Side-chain changes in an antibody Fv against a DUF5615 family PIN-like protein

The target was a DUF5615 family PIN-like protein from Rhodomicrobium: MLLIDKNISFRIVDVLTEIFPGTIHVKNAVGAGAPDRTVAAYARKHGLIVVTKDKDYLENLSGSDSLECNVVYVRLPNCRTDDILALLIDNEYKIKELRSHNLARLALPSR

The starting Fv, with its heavy and light chains each numbered sequentially, was: VH: QVQLVQSGAEVKKPGSSVKVSCKASGYSLTLDVIHWVRQAPGQGLEWIGWIIPKFQKTEYNEKFKGKATITADESTNTAYMELSSLRSEDTAVYYCARLASGEDDSYWGQGTLVTVSS VL: DIQMTQSPSTLSASVGDRVTITCRSSQSYSTTPAINAFEWYQQKPGKAPKLLIYKASNLQSGVPARFSGSGSGTEFTLTISSLQPDDFATYYCFQRLRPNNTFGQGTKVEVK

Predicted starting complex, target first:
Amino acid sequence: MLLIDKNISFRIVDVLTEIFPGTIHVKNAVGAGAPDRTVAAYARKHGLIVVTKDKDYLENLSGSDSLECNVVYVRLPNCRTDDILALLIDNEYKIKELRSHNLARLALPSR
Amino acid sequence: QVQLVQSGAEVKKPGSSVKVSCKASGYSLTLDVIHWVRQAPGQGLEWIGWIIPKFQKTEYNEKFKGKATITADESTNTAYMELSSLRSEDTAVYYCARLASGEDDSYWGQGTLVTVSS
Amino acid sequence: DIQMTQSPSTLSASVGDRVTITCRSSQSYSTTPAINAFEWYQQKPGKAPKLLIYKASNLQSGVPARFSGSGSGTEFTLTISSLQPDDFATYYCFQRLRPNNTFGQGTKVEVK
Repeated sequence: MLLIDKNISFRIVDVLTEIFPGTIHVKNAVGAGAPDRTVAAYARKHGLIVVTKDKDYLENLSGSDSLECNVVYVRLPNCRTDDILALLIDNEYKIKELRSHNLARLALPSR
Repeated sequence: QVQLVQSGAEVKKPGSSVKVSCKASGYSLTLDVIHWVRQAPGQGLEWIGWIIPKFQKTEYNEKFKGKATITADESTNTAYMELSSLRSEDTAVYYCARLASGEDDSYWGQGTLVTVSS
Repeated sequence: DIQMTQSPSTLSASVGDRVTITCRSSQSYSTTPAINAFEWYQQKPGKAPKLLIYKASNLQSGVPARFSGSGSGTEFTLTISSLQPDDFATYYCFQRLRPNNTFGQGTKVEVK
């Protein structure tokens, strides 16, 4: 269900996959060095939600260069992997609701 | 080096309970999921449930809700499964397992035989 | 309830045979999440199961290249291209999809 971007540790995948089935890290999909456009295209093609700390996913919603996929934006600066894991688990249903969209953005934590 | 070591075999009477332990060594349970799986004699594998020890978050196969209770103690790096109201059909080998998706190795405990007989 | 049905339940084969085992899920999910959540296990008597294939087609480290997996959606296959003596065992499919993680009923591969 989730595609974990390169700026988030792959170590959370085995835990997340029990809550979000079929979760994969970008390093095992398109490669950790893949450009954001390639990551977004893979996510759109495969029905995955990108989980990222990269603001570029928020800012590129228009034009031919838009990152056309559903995104969870993690706005936890200087956080541990455990903090990201807790954040995603606590918001399971909000994240799963993005599946009914194509270009949804969910910034976590909520303000 | 990474091991899951389970408590020894148990013989129990119907109506009693049993608590099986699963101690991890060589790694921490902190960012992990511990699964419990059973296998009755001559039968297939049945998934019982899992725990994420860091958050004490559990999920159970519907068949085992009310039968199994999965817990963990991070300070001892140990997971537990308790079976209540034992019946003869609960006779099985019970495994704990770390079911990694191939990026980390998967690890299974040696199994714990629970025999329920009058 | 999600059910995983393996076919056949028992298979008699000789060394060198090509063996194919199928696993069918009772529920359909998006193709990629279903693939990513799908595994094959091997079990020999008196031993814990051993992971062979993860994400439907990826060989676990140390698994011989004669094993391969494929499939999507609701139907997945395990193939042994040339059966070896060490391959006589019971094989289980497993899919990690909520609400339940589910094993298939197993396929016993035995000497013909």

All structures and shifts in binding described here were predicted by computation, and none was observed in an experiment.

1. In the heavy F55E variant, predicted binding was far weaker than in the parent, meaning the best design so far, here the starting Fv. The phenylalanine, in CDR-H2, had rested against L85, A86 and I89 on a target helix. With glutamate, the complex could not be modelled reliably. A carboxylate is costly to strip of water, and this nonpolar patch presumably offered nothing in return.

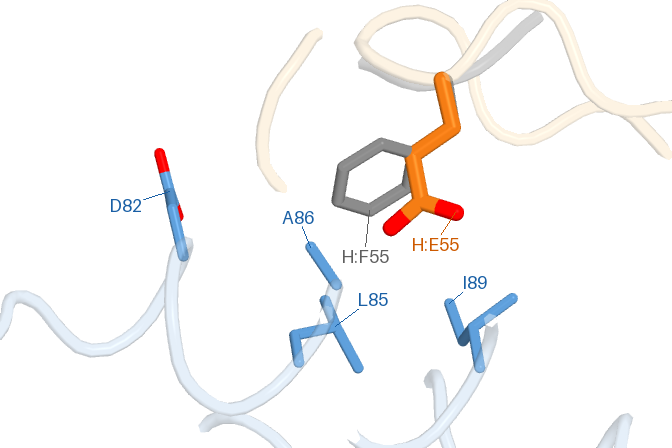
Heavy F55E, laid onto the parent's pose, with the old side chain in gray, the new one in orange and target D82, L85, A86 and I89 in blue. In every panel, a dashed line is a polar contact in that particular model; the text counts only contacts that most of the models share.

2. Heavy W50N: computed binding deteriorated sharply versus the parent. This CDR-H2 tryptophan had donated a hydrogen bond to target E18 and lain against both E18 and I19. The variant had no dependable placement on the target, so its contacts were unknown. Asparagine can also donate a hydrogen bond, but it probably lacked the reach and broad surface of the indole.

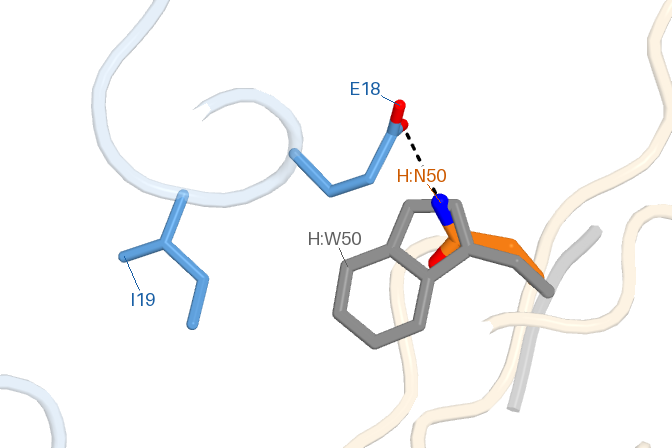
Heavy W50N beside target E18 and I19.

3. Relative to the parent, heavy D104L was predicted to bind better. The aspartate in CDR-H3 had held its negative charge close to that of target D14, whereas leucine only grazed D14. With so little new contact, the gain most likely came from relief of electrostatic repulsion. The change was carried forward.

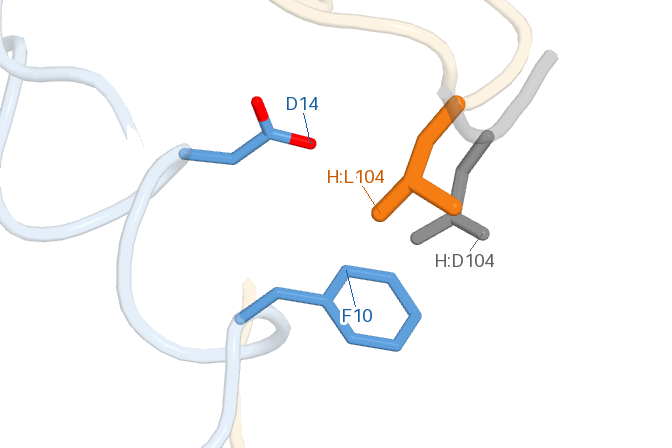
Heavy D104L with target F10 and D14.

4. Following heavy D32S, the target was expected to be bound about as well as by the parent. Both aspartate and serine at this CDR-H1 position made only glancing contact with target V15. Removing a negative charge apparently mattered little at a site with no evident repulsion to relieve, and the change was not kept.

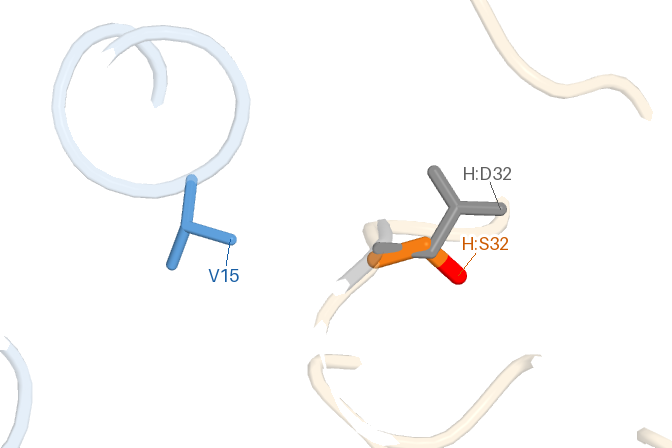
Heavy D32S near target V15.

5. With light N36L, modelled binding weakened relative to the parent. The CDR-L1 asparagine had sat against G22 in a target loop and formed a hydrogen bond to its backbone. Leucine, similar in size but nonpolar, preserved the packing and lost the bond. This suggested that the amide was the valuable feature, as suits a glycine partner that offers only backbone. Asparagine was retained.

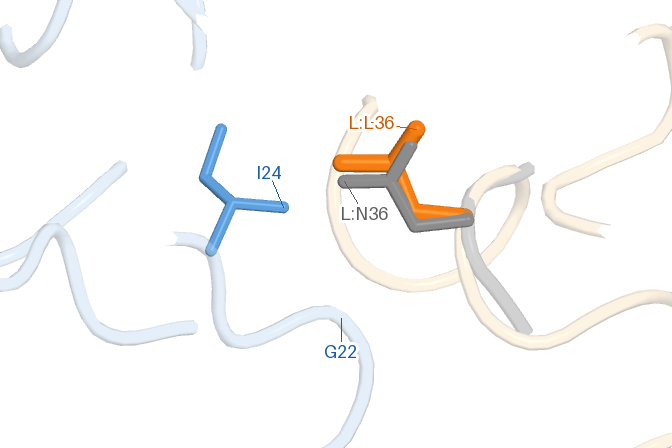
Light N36L with target G22 and I24.

6. Under light P33Y, predicted affinity fell below that of the parent. The CDR-L1 proline had brushed target M1, P21, G22, H46 and L48, while tyrosine made firmer contact with M1 and P21. The contacts alone did not explain the loss; the large ring or its hydroxyl may have been awkward to accommodate. The variant was set aside.

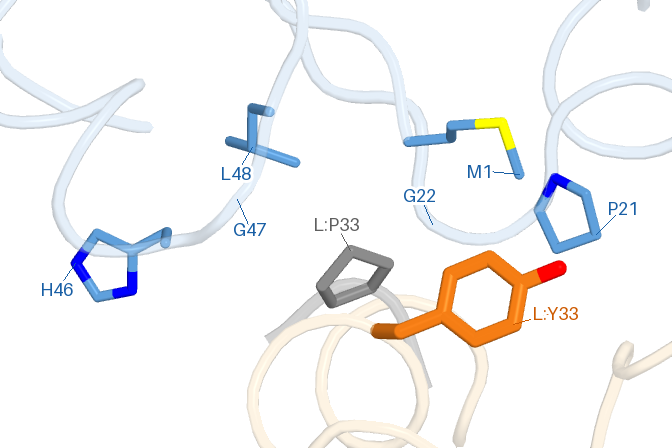
Light P33Y among target M1, P21, G22, H46 and L48.

7. In the heavy T30S variant, computed binding was about as strong as in the parent. Neither residue at this CDR-H1 position made lasting contact with the target, so the lost methyl group probably had no role in recognition. The parent stood unchanged.

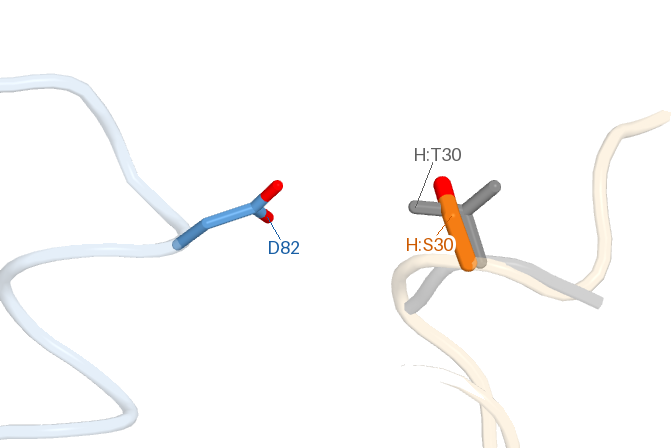
Heavy T30S shown with target D82.

8. Light N36K: predicted binding declined versus the parent. Lysine made no persistent contact with the target, giving up both the asparagine's packing against target G22 and its hydrogen bond to that backbone. Although lysine is a donor, its long, flexible chain seemed unable to hold the amine in place. Together with the leucine variant, this pointed to a need for a short polar side chain, and asparagine stayed.

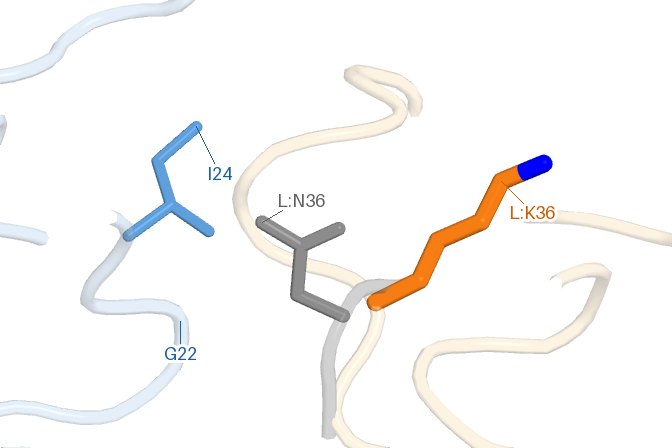
Light N36K with target G22 and I24.

9. Relative to the parent, heavy W50F was expected to bind worse. In this parent's model, tryptophan lay against target E18 and I19 without the hydrogen bond seen at the start, and phenylalanine touched the same pair. Nearby, heavy I52 gained contact with target I19 while light R98 lost it. A missing hydrogen bond was therefore no clear explanation, and the smaller ring may simply have filled the site less well. Tryptophan was kept.

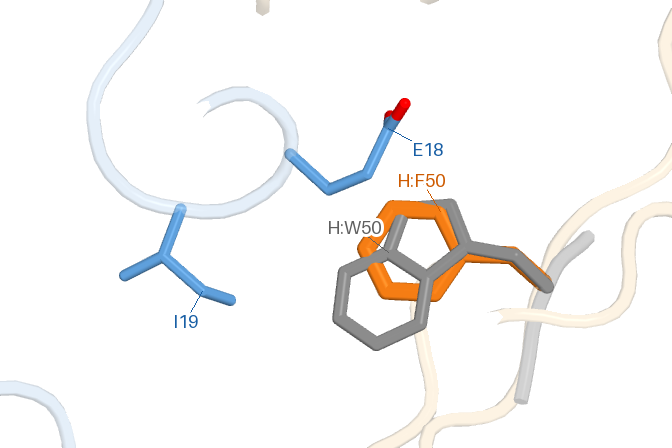
Heavy W50F beside target E18 and I19.

10. Following heavy I52Y, the target was predicted to be bound far less well than by the parent. The CDR-H2 isoleucine had nestled against target V15, and the tyrosine variant gave no trustworthy model of the complex. A long aromatic side chain plausibly crowded a space suited to a compact aliphatic one. The change was dropped.

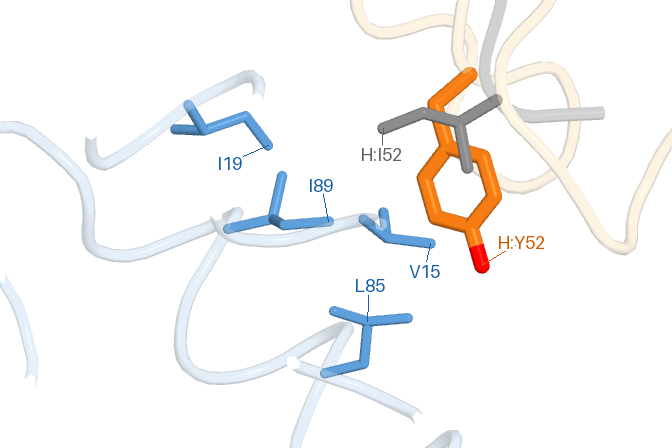
Heavy I52Y with target V15, I19, L85 and I89.

11. With heavy H35K, computed binding became much weaker than the parent's. The CDR-H1 histidine had touched target E18 and formed a hydrogen bond to it; lysine kept the contact and formed a salt bridge. That seemingly favorable exchange did not account for the result. Possibly the cost of burying a charge outweighed the new pairing, especially as light R96 already paired with the same glutamate. Histidine remained.

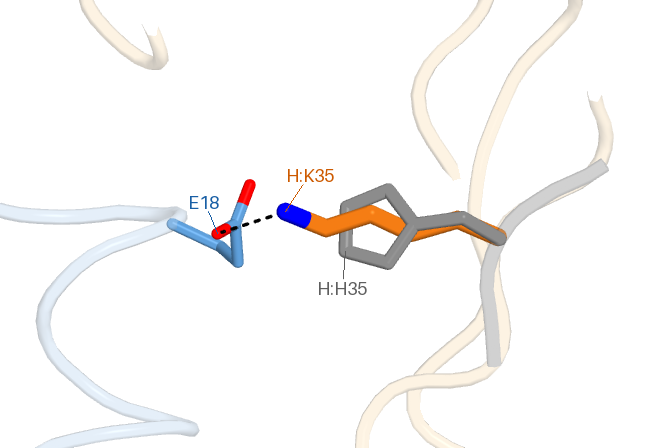
Heavy H35K beside target E18.

12. Under heavy A100R, modelled affinity went down from that of the parent. The CDR-H3 alanine had only skimmed target D14, and arginine found no stable partner despite that nearby negative charge. Its neighbor, heavy S101, gained packing against target D14 but lost a backbone hydrogen bond to it. The bulky side chain may thus have disturbed the loop, and it was not adopted.

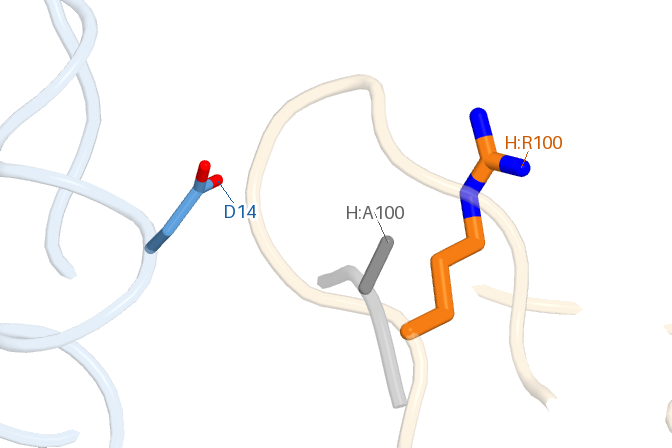
Heavy A100R with target D14.

13. In the light P33I variant, predicted binding was stronger than in the parent. Isoleucine turned the proline's faint contacts into definite packing against target M1 and P21. Tyrosine had reached the same pair, so the smaller, branched hydrocarbon was presumably the better fit. Elsewhere, heavy W50 regained its hydrogen bond to target E18 and heavy E103 formed a salt bridge with target K27, while heavy K54 lost its bridge to target D82. Part of the benefit may therefore have been indirect. This variant became the parent.

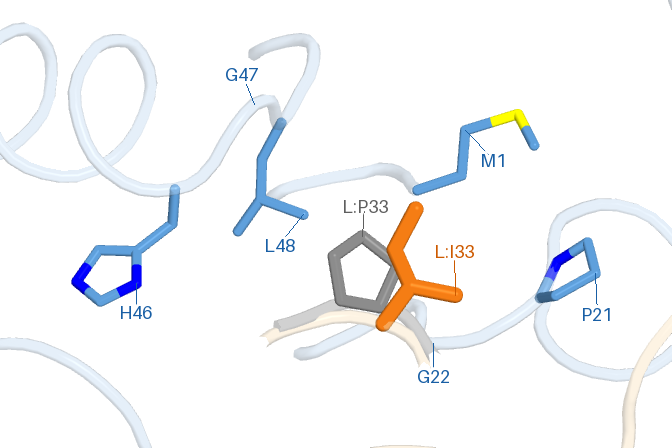
Light P33I among target M1, P21, G22, H46 and L48.

14. Light Y29L: computed binding deteriorated greatly versus the new parent. The CDR-L1 tyrosine had leaned on target P21, whereas leucine had no sustained contact with the target. Light R98 also lost its contact with target P21 and its hydrogen bond to the backbone of target I19, and heavy W50 lost its bond to target E18. Aromatic rings pair well with proline, and this one may also have braced the surrounding interface. Tyrosine was retained.

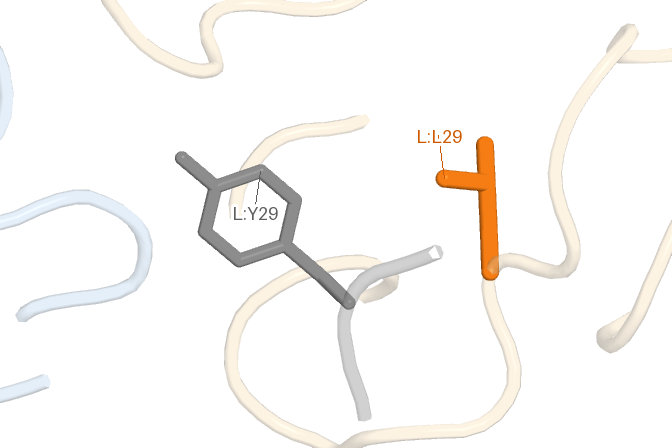
Light Y29L, with the parent laid onto the variant's pose and no target residue near enough to be drawn.

15. Relative to the parent, light R96K was predicted to bind about the same. Arginine and lysine at this CDR-L3 position each formed a salt bridge with target E18, suggesting that the positive charge mattered more than the group that bore it. The change was not carried forward.

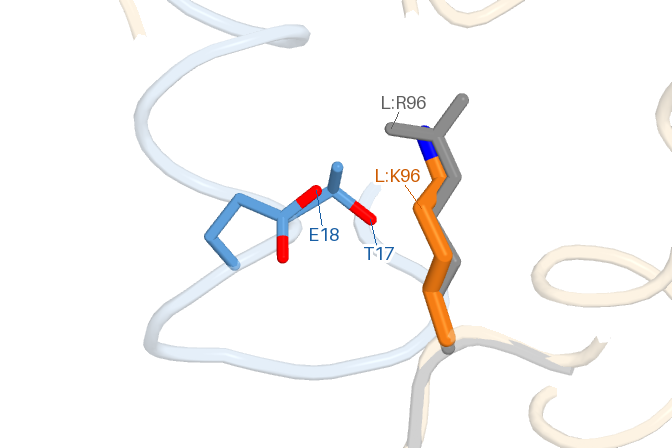
Light R96K beside target T17 and E18.

The best design carried heavy D104L/light P33I and was predicted to bind far better than the starting Fv: VH: QVQLVQSGAEVKKPGSSVKVSCKASGYSLTLDVIHWVRQAPGQGLEWIGWIIPKFQKTEYNEKFKGKATITADESTNTAYMELSSLRSEDTAVYYCARLASGELDSYWGQGTLVTVSS VL: DIQMTQSPSTLSASVGDRVTITCRSSQSYSTTIAINAFEWYQQKPGKAPKLLIYKASNLQSGVPARFSGSGSGTEFTLTISSLQPDDFATYYCFQRLRPNNTFGQGTKVEVK

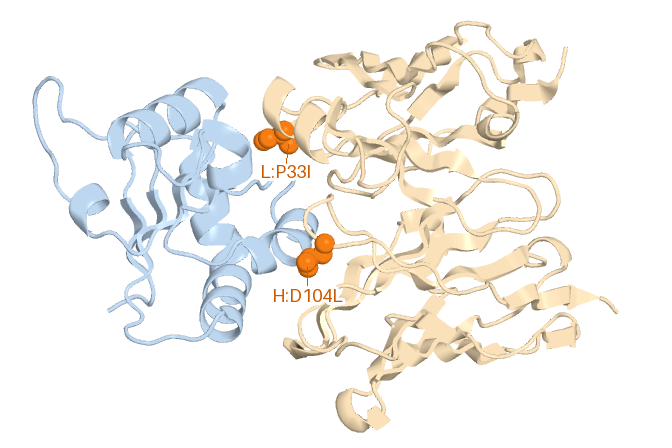
The final complex, with the target in pale blue, the Fv in pale orange and the changed side chains, heavy L104 and light I33, as orange spheres.

Taken together, the predictions favored closely fitted nonpolar side chains over the target's helices: phenylalanine at heavy 55 against L85, A86 and I89, compact isoleucine at heavy 52 against V15, and a full tryptophan ring at heavy 50 against E18 and I19. Target E18 was the polar center, receiving hydrogen bonds from heavy H35, heavy W50 and light N101, and a salt bridge from either arginine or lysine at light 96. Along the target's loops, the models preferred an aromatic ring at light 29 for P21, a branched aliphatic residue at light 33 for M1 and P21, and a short amide at light 36 for the G22 backbone.

The predictions disfavored a negative charge at heavy 104, beside target D14, or at heavy 55, facing the nonpolar patch. They also argued against tyrosine at heavy 52 or light 33, lysine at heavy 35 and arginine at heavy 100. Near this target's acidic residues, removing a like charge improved computed binding, while adding an opposite charge weakened it at both positions tried.